Side-chain replacements in a minibinder against an Asgard phosphonate transporter protein

The target was the phosphonate ABC transporter ATP-binding protein from the Asgard group, or possibly one domain of it.

Target sequence: MNELKSGVLFLLVGNSGSGKDTLLKWAMTHWPKDIPPLYVPRRIITRPPSPDTEDYISASPEEFKDREGQGEFVLRWRSYDIDYGVPKNITEYLEKGLSVIVNVSRQIIEDTRKKISNVKVIFIQVPLSILSDRLKKRGREGDSGIERRLLRAELNENQPEADFIVENSGTVEEGGKQLLNALVQGIRGT

Starting minibinder sequence: QELSPEDKELYERAFEVLKKKYPFFSEHIPEIYAEGDDIIVDFPEINGKFILSKKKLEALLKE

Here is the predicted structure of the unmutated complex.
């Protein structure tokens, strides 16, 4: 049956160190051949570029404000003095039936559902002890930054707005299979 | 990351199949490169990408 359907916007939510990017890469590597590939937009972020971070477009705070004023973002938020933007062009691709996934803060989930009709929210959970170890190994923040991340992780454990919850407490394969299953269910059972 | 001539030809053929199956792939000119075992179809004009596996691309050619 050849019906035109809007693509799914997947909001991937999880604390830093939860393994979102690793699990997503695993899922894309094992993507089913009968489902169109999932589009990954680059976010615009006011953090300087780093080889150890997510693939994104770095912007100064001033450049970010200029782009926002020109209507370039469909989603935007601020966290820890960093601004994040998601390109507005994804709405055009969703309307054409292309499914999209993007890492976002939970704070914009409700507003996103008001703007975009076909949204699925996936939370990546990890036990606090594992999260602490992953954050220390990354070395990106000091000890007080690790404590703030751990507190934020505890506050996020209750995820009533989630459509899917992925437990990343074992191997990459175990978490990746859960994420892939959620993505496929979201596309096929919308 | 530069592709071998054999892999480049494989990916170009698979991309032609993708363009016929999914019209989005025809709308923009991609840059195609490897990142480890993944093949990246990168669309700089629209600041986004697809992440594909070599196995997935090879499977498309058997159809």
């Amino acid at each position: 049956m050849n019906e035109l359907k809007s693509g799914v916007l997947f909001l991937l939510v999880g604390n830093s160190g939860s393994g979102k990017d690793t699990l997503l890469k695993w899922a894309m590597t094992h993507w089913p051949k009968d489902i169109p590939p999932l589009y990954v937009p680059r976010r615009i972020i006011t953090r300087p570029p780093s080889p150890d971070t997510e693939d994104y477009i770095s912007a100064s705070p001033e450049e970010f404000k200029d782009r926002e004023g020109q209507g370039e973002f469909v989603l935007r938020w601020r966290s820890y003095d960093i601004d994040y933007g998601v390109p507005k062009n994804i709405t055009e691709y969703l309307e054409k039936g292309l499914s999209v996934i993007v890492n976002v803060s939970r704070q914009i989930i409700e507003d996103t559902r008001k703007k975009i009709s076909n949204v699925k929210v996936i939370f990546i959970q990890v036990p606090l002890s594992i999260l602490s170890d992953r954050l220390k190994k990354r070395g990106r923040e000091g000890d007080s930054g690790i404590e703030r991340r751990l507190l934020r992780a505890e506050l996020n454990e209750n995820q009533p707005e989630a459509d899917f919850i992925v437990e990343n407490s074992g191997t990459v394969e175990e978490g990746g299979k859960q994420l892939l299953n959620a993505l496929v269910q979201g596309i096929r059972g919308t | 990351q530069e592709l071998s001539p054999e892999d480049k030809e494989l990916y170009e053929r698979a991309f032609e199949v993708l363009k016929k199956k999914y019209p989005f792939f025809s709308e923009h000119i991609p840059e195609i490169y490897a990142e480890g075992d993944d093949i990246i179809v990168d669309f700089p004009e629209i600041n986004g990408k697809f992440i594909l596996s070599k196995k997935k691309l090879e499977a498309l050619l058997k159809e």

All structures and binding effects described here are model predictions, and experiments might show something different.

The first variant carried K49W, and its predicted binding was weaker than that of the starting design. K49, in the binder's third strand, had made a backbone hydrogen bond with target V40 and a salt bridge with target D55. Tryptophan kept the backbone bond and traded the salt bridge for packing against target M28, V40 and R42. Binder S53 meanwhile lost its hold on target T29, suggesting that the bulky ring was accommodated at a neighboring contact's expense. The starting sequence remained the working design.

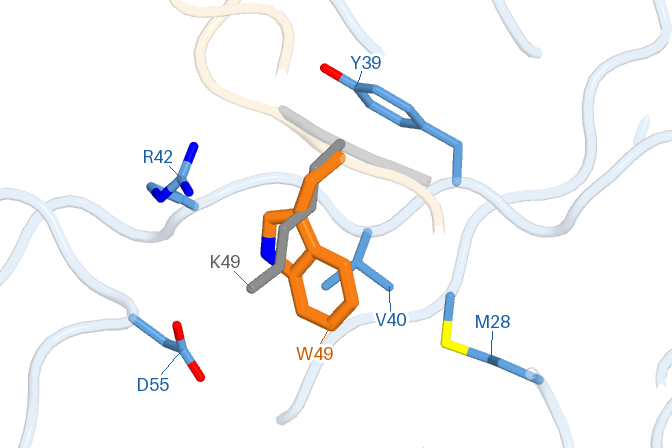
Close-up of K49W, with the old side chain in gray, the new one in orange, and target M28, Y39, V40, R42 and D55 in blue. These views use one predicted model apiece and draw its polar contacts as dashes; the text counts only contacts that most of the models share.

With F50I, computed binding went down. The phenylalanine, in the same strand, had rested against target P37, L38, Y39 and L98, whereas isoleucine reached only P37 and Y39. Elsewhere, binder L18 and K56 gained contacts and I46 lost a hydrogen bond to target N89. A shorter, branched side chain probably covered this hydrophobic patch less well than a flat ring, and F50 was retained.

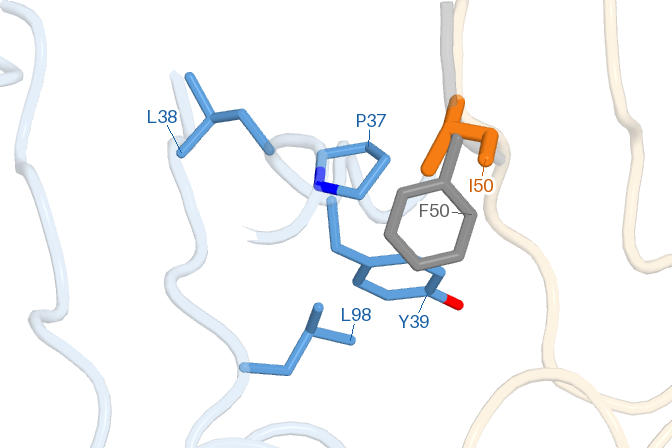
Close-up of F50I with target P37, L38, Y39 and L98.

The combination of F24Y, I51F and S53D produced a large predicted loss. In the working design, F24 of the binder's second helix lay against target Y39, Y93 and L98, I51 of the third strand touched target M28, and the loop residue S53 hydrogen-bonded to the backbone of target T29. The variant could not be placed reliably on the target. An added hydroxyl, extra bulk or a new charge might each have interfered, but their effects could not be separated.

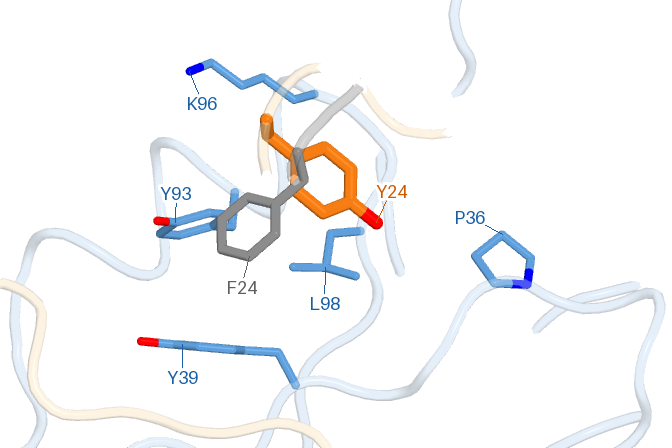
Close-up of F24Y with target P36, Y39, Y93, K96 and L98.

Together, I46T, N47L and F50H were strongly disfavored by the calculation. Binder I46, in the loop before the third strand, had packed against target Y39 and Y93, while N47 had paired its backbone with target R42 and touched target I57. Threonine and histidine brought polarity to hydrophobic sites at positions 46 and 50, a plausible cost. With no dependable model of the complex, however, no single replacement could be held responsible.

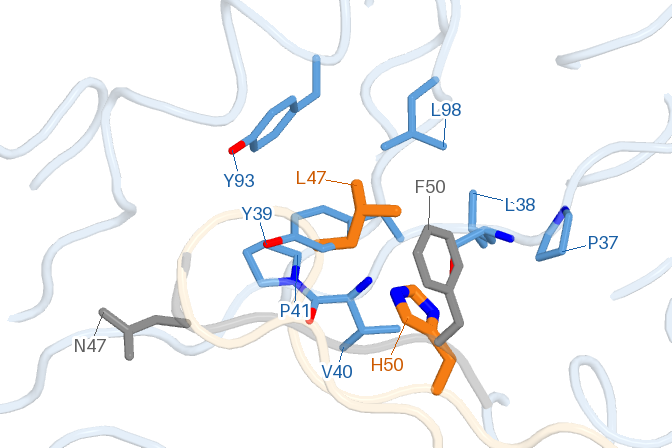
Close-up of F50H and N47L, with the variant laid onto the earlier design's pose, showing target P37, L38, Y39, V40, P41, Y93 and L98.

G48M alone made predicted binding much weaker. G48 lay in the binder's third strand, where its backbone hydrogen-bonded to target Y39, and the methionine variant had no well-defined binding position. Glycine permits both a close approach and unusual backbone angles, and either property may have been needed where the two strands met. The working design kept its glycine.

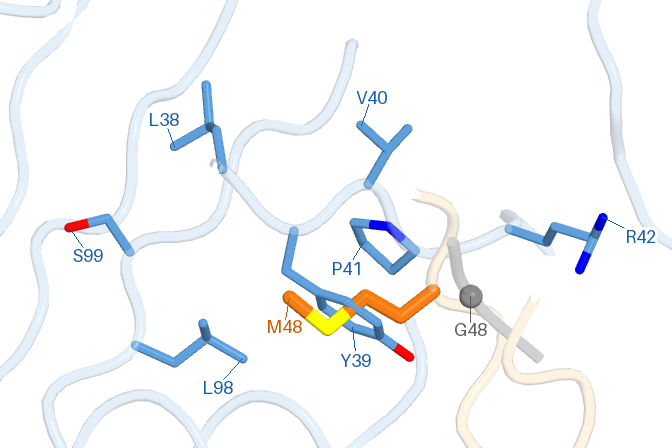
Close-up of G48M, with the variant laid onto the earlier design's pose, showing target L38, Y39, V40, P41, R42, L98 and S99.

For K49F, computed binding went up. Like tryptophan, phenylalanine preserved the backbone bond to target V40, gave up the salt bridge with target D55, and packed against V40 and R42. It did not extend to target M28, and the only loss elsewhere was a contact between binder K56 and target K33. The comparison suggested that the salt bridge was dispensable and that a single ring fitted this surface better than a fused pair. This variant became the working design.

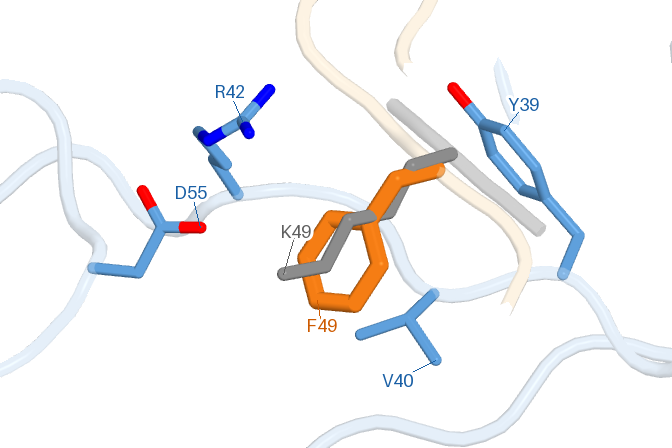
Close-up of K49F with target Y39, V40, R42 and D55.

A59Q left predicted binding essentially unchanged. Alanine, in the binder's third helix, only grazed target K33, and the longer, polar glutamine did no more. The position appeared peripheral, and the replacement was not carried forward.

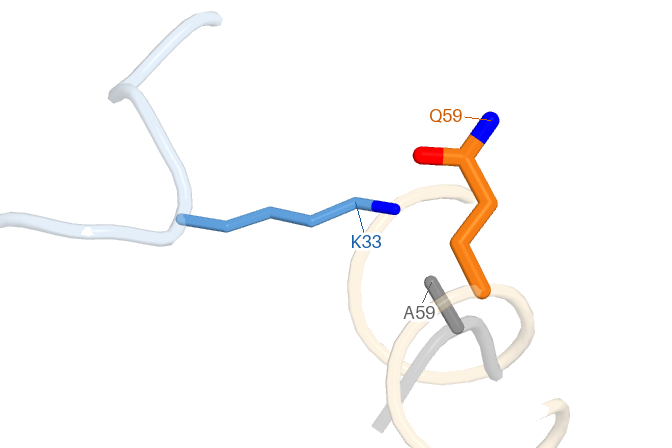
Close-up of A59Q with target K33.

When E27K, I46M and S53N were introduced together, the modelled interface deteriorated sharply. E27, in the binder's second helix, had formed a salt bridge with target K96. Binder I46 had rested on target Y39 and Y93, and S53 on target T29. A lysine facing K96 could have turned attraction into repulsion, but the bound arrangement was too uncertain to inspect, and the other replacements may also have contributed. All three were discarded.

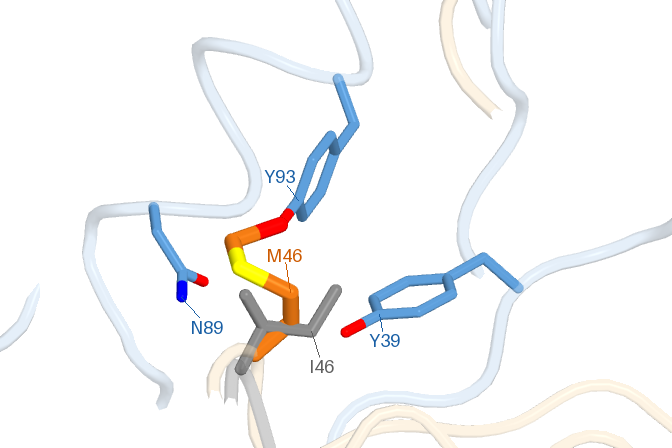
Close-up of I46M with target Y39, N89 and Y93.

D38S brought a large predicted gain. In the working design, this aspartate in the binder's second strand had packed against target K25 and T29 and formed a salt bridge with K25. Serine made only marginal contact with either helical residue. The contacts therefore did not explain the result, although a small, neutral side chain may have relieved crowding or avoided the cost of stripping water from a carboxylate. D38S joined K49F in the working design.

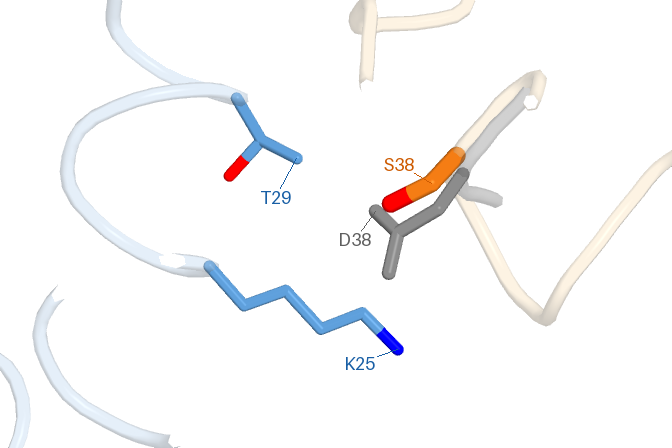
Close-up of D38S with target K25 and T29.

Computed binding fell steeply with F24K. The binder's phenylalanine had lain against target Y39, Y93 and L98. Lysine formed a salt bridge with target E92 and touched Y93, K96 and L98, but no longer reached Y39. Binder F50 gained contact with Y93, while the salt bridge between binder E27 and target K96 disappeared. The new ion pair apparently could not compensate for placing a charge at this hydrophobic site, and F24 stayed.

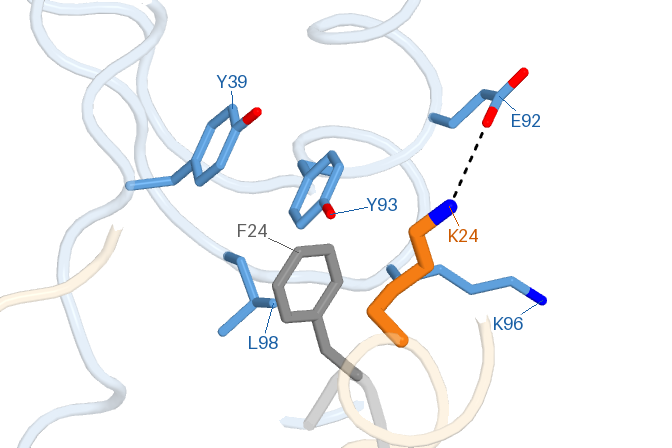
Close-up of F24K with target Y39, E92, Y93, K96 and L98.

The calculation was largely indifferent to F24L. Of the phenylalanine's partners on the target, leucine retained only Y93. Binder Y22, F25 and S53 also lost contacts, while binder E35 and K56 gained them with target K25 and K33, respectively, which may have offset the losses. Set beside the lysine result, this suggested that hydrophobic character mattered more at position 24 than an aromatic ring. The working design was left as it stood.

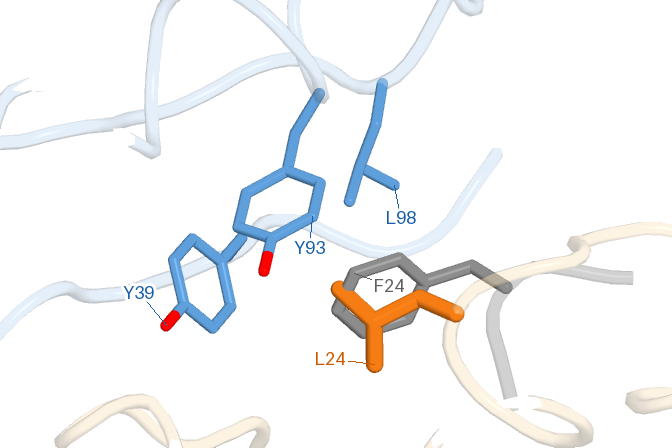
Close-up of F24L with target Y39, Y93 and L98.

F25S resulted in a predicted loss. F25, in the binder's second helix, had packed against target P37, whereas serine merely brushed target Y93. Its neighbors shifted too: binder P23 met target K96, F24 left target Y93 and L98 for P37, and E27 lost its salt bridge with K96. The ring at position 25 thus seemed both to cover the proline and to position the helix, and it was kept.

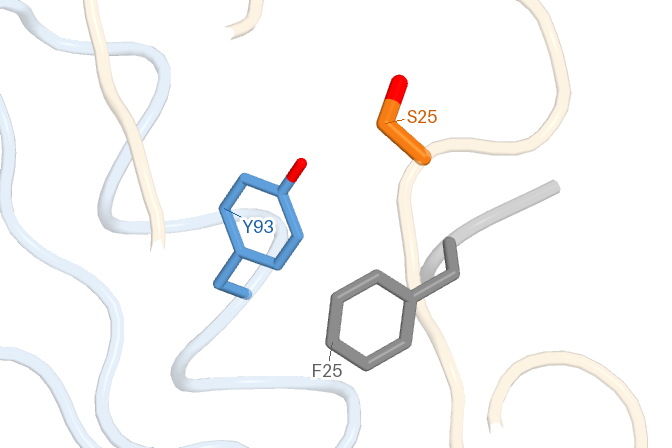
Close-up of F25S, with the old binder laid onto the new pose, showing target Y93.

Predicted binding was far weaker with F50Y. Tyrosine still contacted target P37, L38 and Y39, but lost the phenylalanine's contact with target L98. That difference seemed small for so large an effect, and the added hydroxyl may have been costly to bury among nonpolar groups. Since isoleucine had also lost L98 and been disfavored, the site appeared to select for both shape and hydrophobicity. F50 again remained.

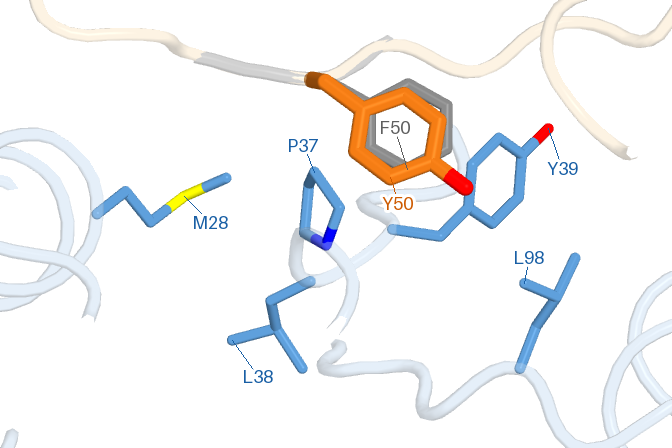
Close-up of F50Y with target P37, L38, Y39 and L98.

S4T made no appreciable difference to computed binding. The position lay in a loop near the binder's N-terminus, where neither serine nor threonine had a persistent contact with the target. The replacement was not adopted.

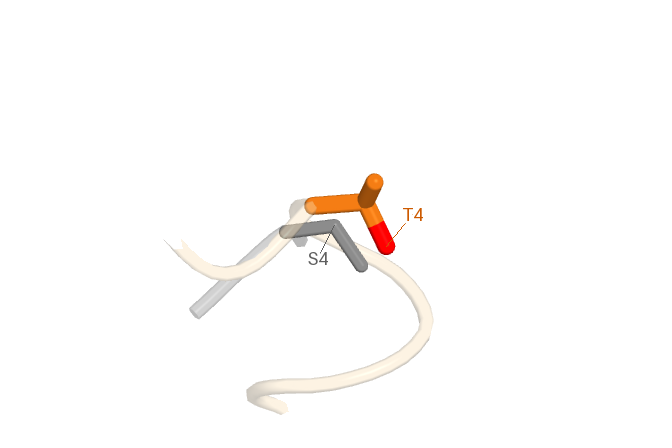
Close-up of S4T, with no target residue near enough to be drawn.

With E12D, N47G and K56Y combined, the modelled interface improved. Position 12, in the binder's first helix, had no stable target contact before or after. Glycine at position 47 kept the backbone bond to target R42 but gave up the contact with target I57. In the binder's third helix, K56 had only skimmed target W31, whereas tyrosine packed against W31, P32, K33 and P37. Binder L18, S53 and A59 also gained contacts. An aromatic ring is well suited to a loop bearing tryptophan and prolines, making K56Y a plausible contributor, but no variant isolated it. All three replacements entered the working design.

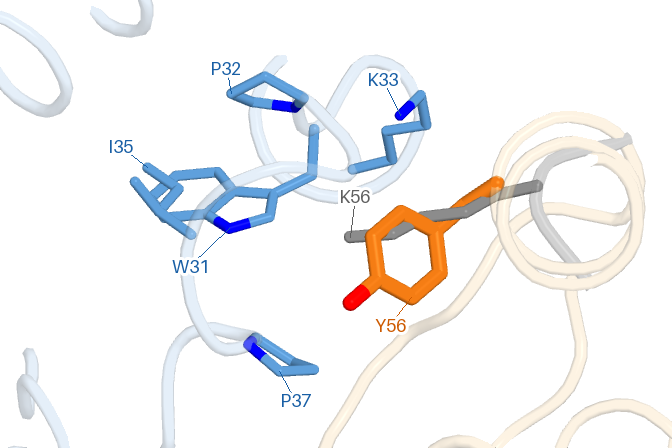
Close-up of K56Y with target W31, P32, K33, I35 and P37.

After Y22K, predicted binding was about the same. The tyrosine, in a binder loop, had covered target P36 and P37. Lysine kept P36 and hydrogen-bonded to the backbone of target G97, while binder Y56 gained a hydrogen bond to the backbone of target I35. These polar contacts may have balanced the lost packing, and Y22 was retained.

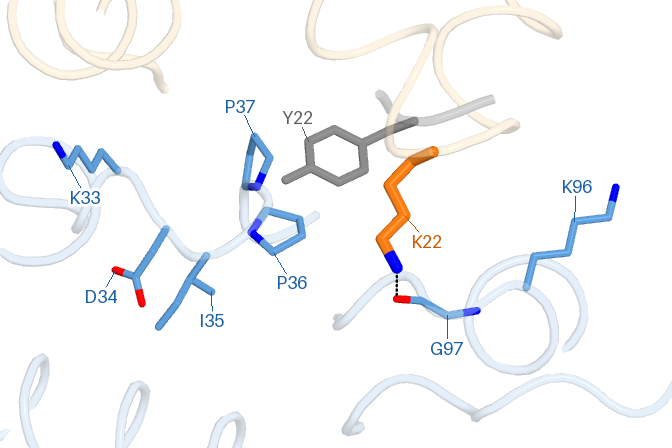
Close-up of Y22K with target K33, D34, I35, P36, P37, K96 and G97.

The best design overall carried E12D, D38S, N47G, K49F and K56Y. Its interface was modelled with confidence, and its predicted binding was far stronger than that of the starting design.

Final sequence: QELSPEDKELYDRAFEVLKKKYPFFSEHIPEIYAEGDSIIVDFPEIGGFFILSKKYLEALLKE

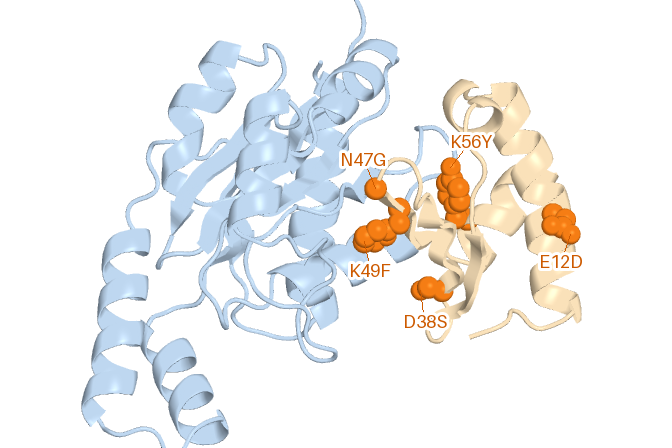
The whole final complex, with the target in pale blue, the binder in pale orange, and side chains that differ from the start as orange spheres.

Taken together, the predictions favored a binder strand that paired with target Y39 through R42, with glycine at binder position 48 and phenylalanine at 49 and 50. Around it, they favored hydrophobic cover for target P37, Y39, Y93 and L98, supplied largely by F50, F25 and either phenylalanine or leucine at 24. Serine was preferred to aspartate at binder position 38, opposite target K25 and T29. Binder Y56 against the target's W31 loop was supported only as part of a combination, and I46, S53 and the salt bridge from E27 to target K96 were likewise never tested alone.

The calculations argued against methionine at binder position 48, tryptophan at 49, isoleucine or tyrosine at 50, lysine at 24 and serine at 25, while tolerating the replacements tried at 4, 22 and 59. On this surface, well-fitted nonpolar packing around the paired strands was generally predicted to be worth more than an additional salt bridge.